Shaping a minibinder for an FHA domain

An aspartate just past the end of a strand marks this site on an FHA domain-containing protein from Actinomycetota. In the starting design, an 80-residue helical minibinder, two arginines and a leucine converge on it. Every structure here is a computer model, and every effect on binding is predicted from those models, not measured.

Target sequence: MRCRRCGHENAPGANYCSSCGAALVGIDDTTVALAAIEDRQELEAELGNLLTELPAGMGMLVVRRGPNAGSTYVLDADTTTVGRHPDSDLFLDDVTVSRRHAVIRRASPETYEIADVGSLNGTYVDHVRIESAPLQDMNEIQIGRFVLTFVLGSGSAAPASAANRDEGHT

Starting binder: SIMEEIIRRLMKPNITAEEVAELAKEFARREGMSYEDALRELMSRALEERRQSGDASYRRRANNTYVLLLQALAELKAQQ

Folding the sequences together gives this model.
Amino acid sequence: MRCRRCGHENAPGANYCSSCGAALVGIDDTTVALAAIEDRQELEAELGNLLTELPAGMGMLVVRRGPNAGSTYVLDADTTTVGRHPDSDLFLDDVTVSRRHAVIRRASPETYEIADVGSLNGTYVDHVRIESAPLQDMNEIQIGRFVLTFVLGSGSAAPASAANRDEGHT
Amino acid sequence: SIMEEIIRRLMKPNITAEEVAELAKEFARREGMSYEDALRELMSRALEERRQSGDASYRRRANNTYVLLLQALAELKAQQ
């Protein structure tokens, strides 16, 4: 199966490119629609319903492929740095990740953006190389060999609530 | 304080979901609050620990602890 992002030939039945981490499932239009529905349902099952308890509008990254697949990272801050540098907020310790690779910003209370900050291997959102892009629920992000899914808490199925969003005055 | 003791134990390397749940229950008993309230308090503190730390390993542990606490909260709510 040939990767549309990087052109690498992958083993039959692979779900993600072994070279660049791009999803291989999106080649067939019919398969893409069914796979997206199944991916959301499967991800929610893997997470054990924790998305319903994550505050509304709070973003989370789920590592789908890479050395620490299955790991999650909560995007509670206005700015989250991503890279191999020890001071990165999201520390992806792999040689395919630049020291300062990308930044995820909470552009408003309801929205996130990702920007590549001069990485060697680029930053991809839904298989497209980007300099800067908004993030939507279930977007796939590729950084080096890591493939992550961006998800929003309770924005997918749970009613909005006045969660602990406003930490307020100290 | 009880919070500082519990947080230190929650941040140990390779902590398991079972250990996180037990520490949250211990925190709840010692503070006189519900298990749910304890989970929420510890979740808030874990994020604060991550924001305060300049150590990448510690930030990873704080994130992992937050996720395990969130999972425990989700499991608790599913049983209700």

Binder Leu47, on helix 3, rests against that aspartate, Asp76, while binder Leu70, on helix 4, meets target Leu50, Glu53 and Leu54. Predicted gain, loss or no change from L47M/L70Q?

A large loss. The mutant finds no reliable placement on the target. Polar glutamine may suit the leucine patch poorly, though either replacement could be responsible.

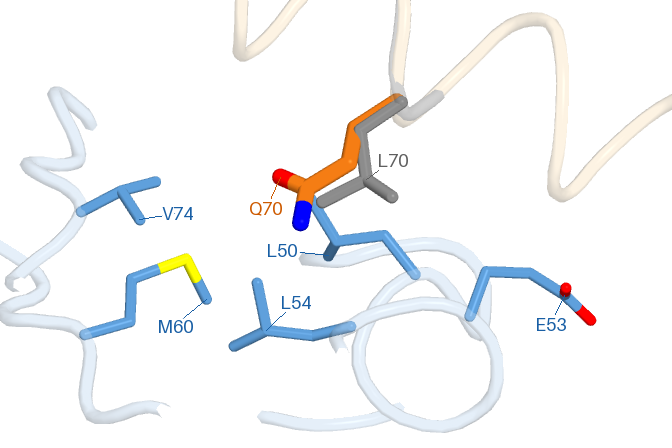
L70Q laid onto the earlier pose near target Leu50, Glu53 and Leu54, with the old side chain gray, the new one orange and target residues blue. Here and below, any dashes link polar atoms that lie close in one sampled model; the text goes by what most predictions agree on, which may be fewer bonds.

Binder Glu4 and Glu48 make no lasting contact with the target. Is E4S/E48R likely to strengthen binding?

Yes, a large gain is predicted, and this becomes the current lead. Neither new residue makes steady contact, although binder Arg60 now reaches target Asp89. Shedding negative charge may help beside an acidic site, but the contacts offer no clear explanation.

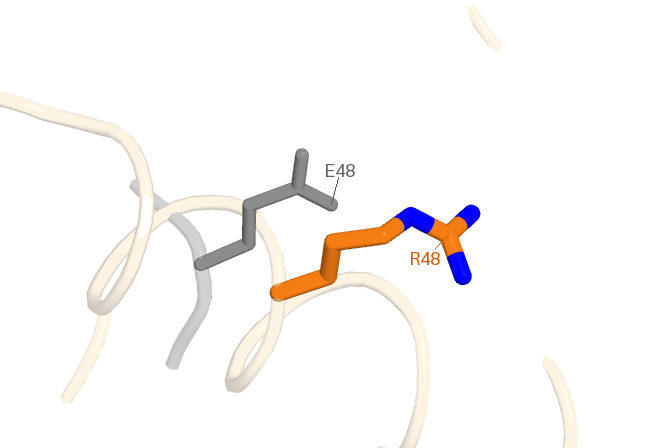
E48R, with no target residue near enough to draw.

In the current lead, binder Arg50 forms a salt bridge with target Asp76 and leans on Ala77, while binder Ile2 lies outside the interface. Computed verdict on I2V/R50K?

Beneficial, and both replacements are carried forward. Lys50 keeps the salt bridge, lies against target Tyr73 and hydrogen-bonds to the Val74 backbone. Lysine plausibly fits this strand better, though its effect is not isolated.

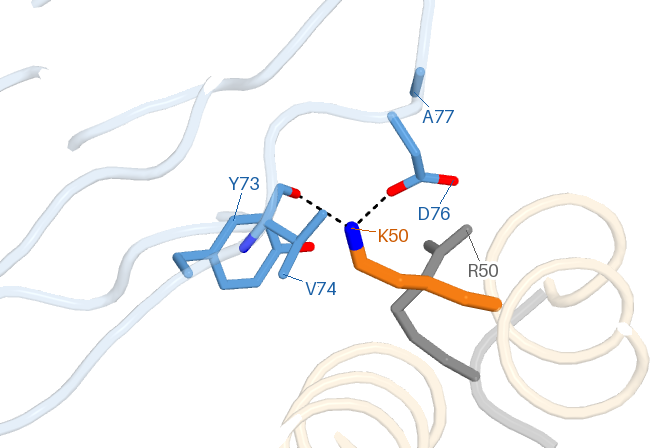
R50K beside target Tyr73, Val74, Asp76 and Ala77.

Binder Ala56 sits against target Asp87, and binder Ala74 grazes target Gly48, Asn49, Leu50 and Glu53. Would A56H/A74M be expected to give a better binder than the current lead?

No, a much worse one. His56 still meets Asp87 and Met74 presses on Asn49 and Leu50, but the binder shifts and its Gln71 leaves target Leu50. One or both positions probably lack room for a larger side chain.

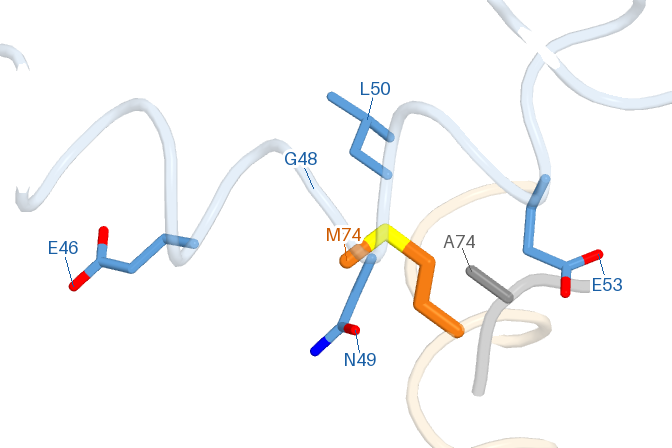
A74M near target Gly48, Asn49, Leu50 and Glu53.

Binder Leu47 touches target Asp76, and binder Leu73 touches target Glu53. Is a gain, a loss or no change predicted from L47H/L73R?

A large loss. His47 hydrogen-bonds to Asp76 and Arg73 pairs with Glu53, but binder Arg40 loses its own bridge to Glu53, and binder Tyr66 and Leu70 come away from target Leu54. The new polar contacts apparently fail to repay what they displace.

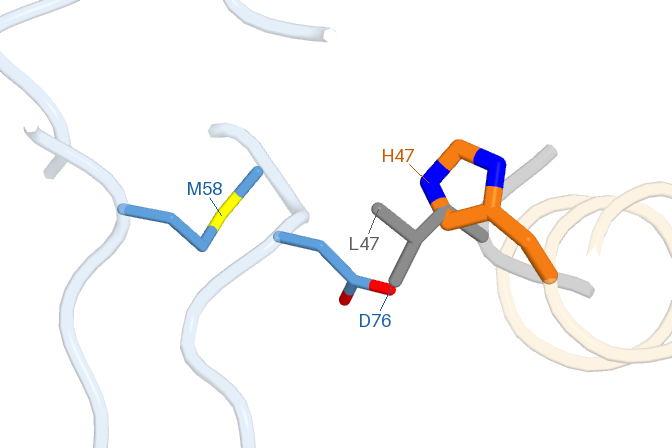
L47H beside target Met58 and Asp76.

Neither Ser4 nor Arg45 of the binder steadily engages the target. Is S4A/R45Y likely to strengthen binding?

No, it is probably neutral, and the current lead stays. Ala4 and Tyr45 also remain out of steady contact, which may be why they matter little.

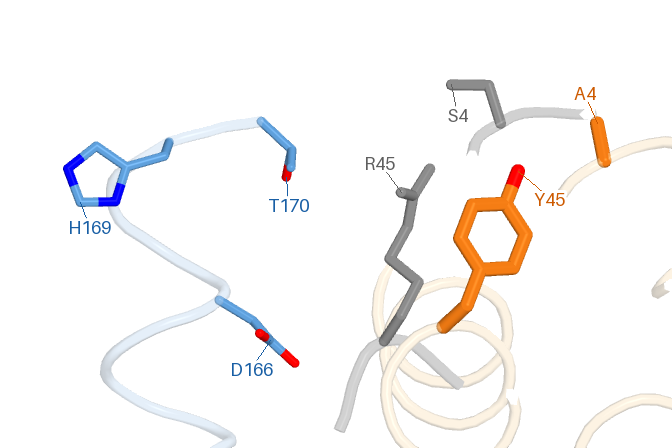
S4A/R45Y, with target Asp166, His169 and Thr170.

Binder Arg40 makes a salt bridge with target Glu53, and binder Leu70 nestles among target Leu50, Glu53 and Leu54. Predicted verdict on R40N/L70E?

Strongly detrimental. No dependable bound arrangement emerges. Asparagine cannot keep the salt bridge, and glutamate would put a negative charge against two leucines and another glutamate, so both may contribute.

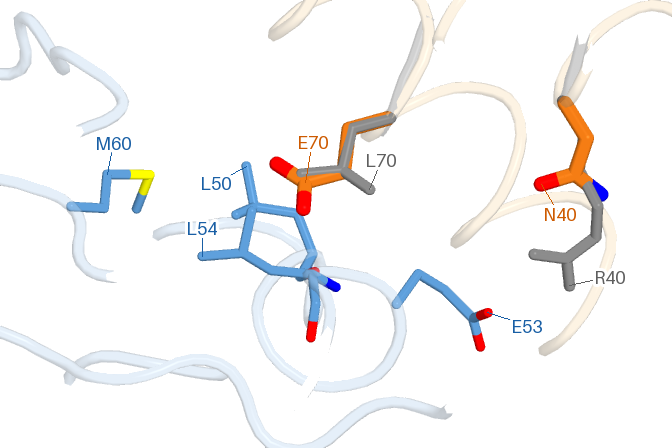
R40N/L70E laid onto the earlier pose near target Leu50, Glu53 and Leu54.

Binder Asn63 hydrogen-bonds to the backbone of target Thr72 and Val74 and touches Tyr73, while binder Leu47 rests on target Asp76. Would ordering L47K/N63I be expected to give a better binder?

No, a far worse one. The model cannot place it with any certainty. Isoleucine has no side-chain amide to bond with the strand, a likely cause, though Lys47 may share the blame.

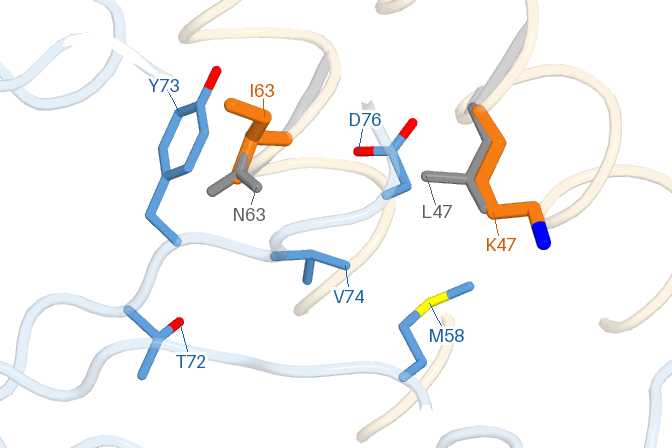
L47K/N63I laid onto the earlier pose near target Thr72, Tyr73, Val74 and Asp76.

Binder Glu41 has no regular partner on the target, and binder Leu73 lies against target Glu53. Computed gain, loss or no change from E41D/L73F?

Essentially no change, so neither is kept. Phe73 retains Glu53 and reaches target Ala157, while the salt bridge from binder Arg40 disappears. Another hydrophobic side chain seems acceptable here.

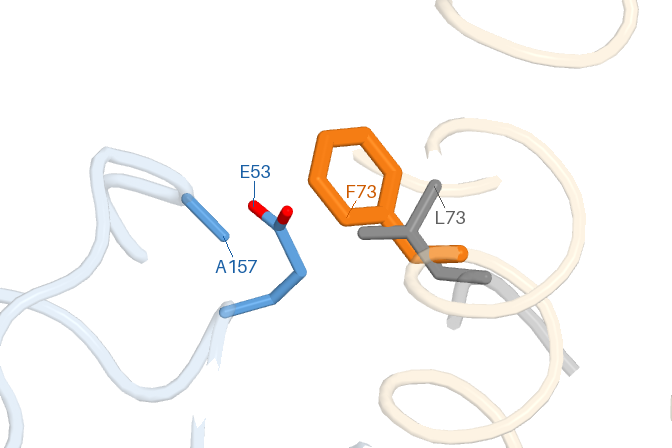
L73F with target Glu53 and Ala157.

Binder Ser44 makes no steady contact, whereas binder Arg59 forms a salt bridge with target Asp89. Is S44W/R59Y likely to strengthen binding?

No, it is predicted to weaken it greatly. Trp44 reaches target Asn164 and Arg165, and Tyr59 bonds to the Asp89 backbone. The binder shifts, however, losing contacts with target Tyr73, Pro86 and Asp87. The missing charge pair, the added bulk or both could explain this.

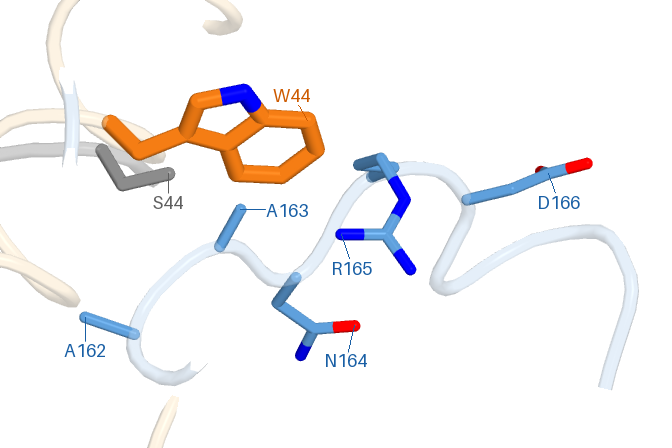
S44W near target Asn164 and Arg165.

Binder Met33 lies in a loop off the interface, and binder Val67 brushes target Leu50, Thr72 and Val74. Modelled verdict on M33Q/V67D?

Detrimental by a wide margin. Asp67 hydrogen-bonds to Thr72, but the binder moves and loses packing against target Leu50 and Leu54. Burying a carboxylate probably costs more than the bond returns.

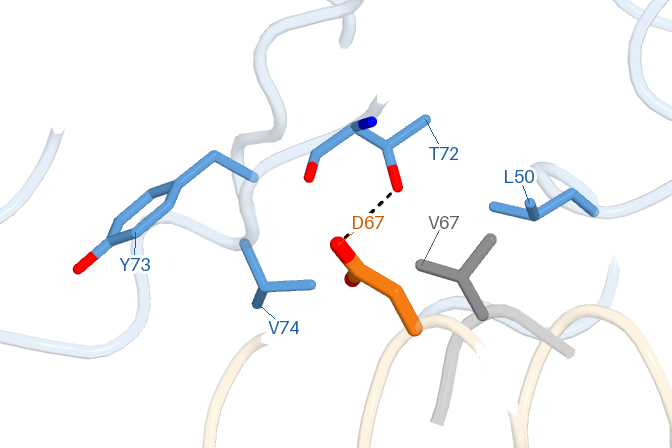
V67D among target Leu50, Thr72, Tyr73 and Val74.

Binder Met3 has no steady target contact, and Val67 skims the patch just described. Would M3W/V67E be expected to give a better binder?

No, a much worse one. Trp3 stays out of contact, and Glu67 bonds to target Thr72. Two acids faring badly alongside different outlying replacements suggest that position 67 disfavors negative charge.

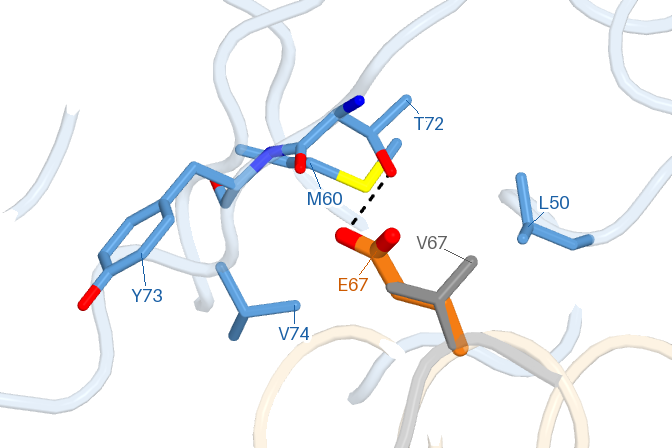
V67E among target Leu50, Met60, Thr72 and Val74.

Binder Ser4 stays off the interface, and binder Arg48 only grazes target Glu167. Predicted gain, loss or no change from S4D/R48E?

No real change, and the current lead stands. Neither acid makes steady contact. Since both positions turn negative again without penalty, charge alone is unlikely to explain the earlier gain from E4S/E48R.

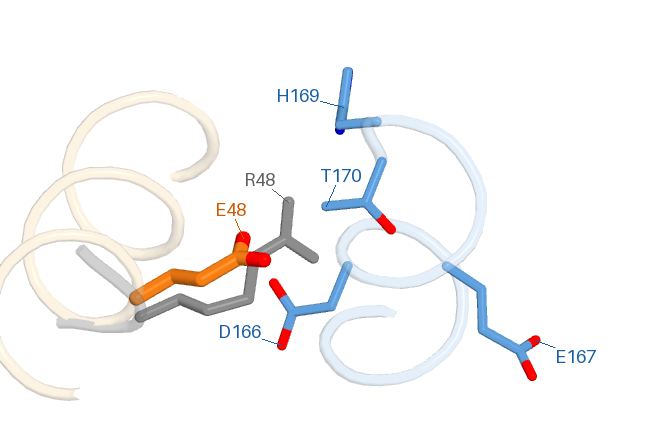
R48E near target Asp166, Glu167, His169 and Thr170.

Binder Arg51 forms a salt bridge with target Asp76, and binder Leu70 covers target Leu50, Glu53 and Leu54. Is R51N/L70G likely to strengthen binding?

No, weaker binding is predicted. Asn51 offers Asp76 only a hydrogen bond, and Gly70 hardly reaches the target helix, although binder Lys77 gains a bridge to Glu53. Lost charge pairing and lost hydrophobic packing may both count.

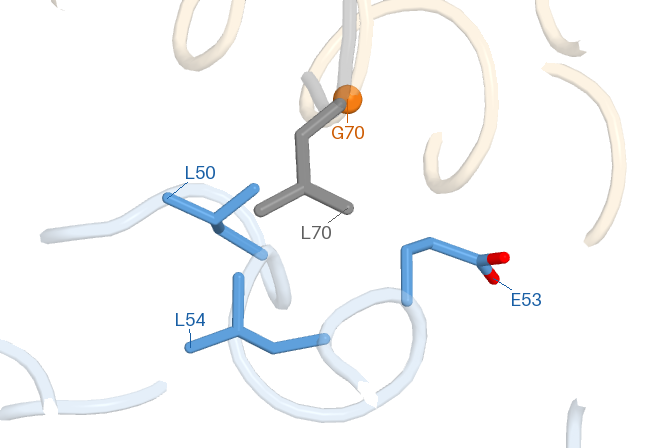
L70G opposite target Leu50, Glu53 and Leu54.

Binder Glu41 lacks a steady partner, and binder Leu47 leans on target Asp76. Computed verdict on E41T/L47F?

Detrimental. Phe47 touches target Val74 as well as Asp76, but binder Tyr66 loses target Leu54. That contact also vanishes in neutral mutants, so it explains little. Leucine may simply fit best, since every mutant replacing it fares worse, though always with a second replacement present.

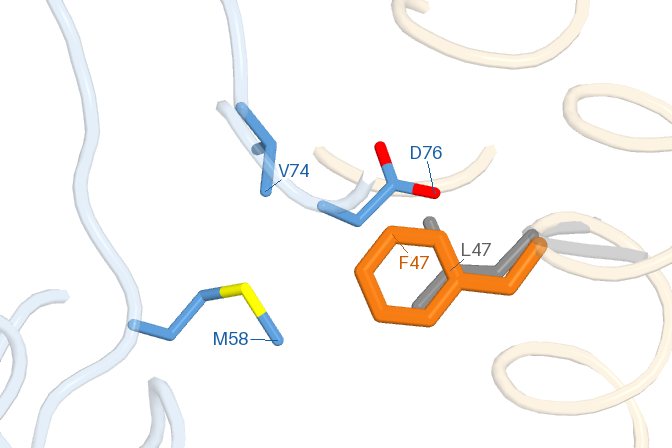
L47F beside target Met58, Val74 and Asp76.

The best design overall carries I2V/E4S/E48R/R50K and is predicted to bind far better than the start: SVMSEIIRRLMKPNITAEEVAELAKEFARREGMSYEDALRELMSRALREKRQSGDASYRRRANNTYVLLLQALAELKAQQ

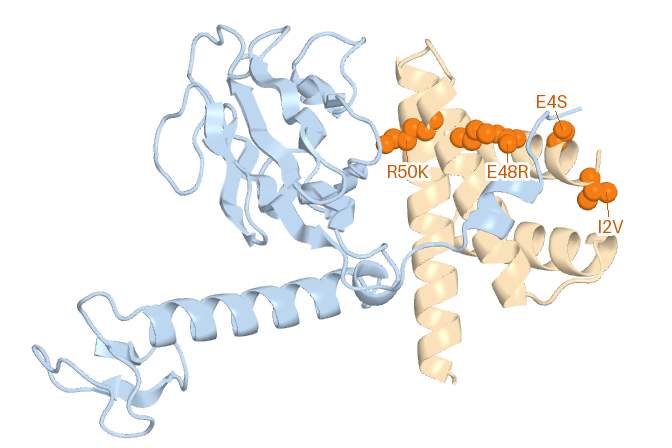
The final complex, with the target pale blue, the binder pale orange and the side chains of I2V/E4S/E48R/R50K as orange spheres.

The predictions favor a binder that meets three kinds of surface. The target's acids take positive side chains: binder Lys50 and Arg51 at Asp76, Arg59 at Asp89, and Arg40 at Glu53. Its exposed backbone takes hydrogen bonds, from the amide of binder Asn63 at Thr72 and Val74, and from binder Arg60 at Pro86 and Ser88. Its hydrophobic patch of Leu50, Leu54 and Val74 takes the aromatic ring of binder Tyr66 and the aliphatic side chain of Leu70.

On the binder, the predictions also favor leucine at 47, a hydrophobic residue at 73 and small residues at 56 and 74, although all these preferences are inferred from paired replacements. They argue against acids at 67, polar residues or glycine at 70, and new contacts won by disturbing those already in place.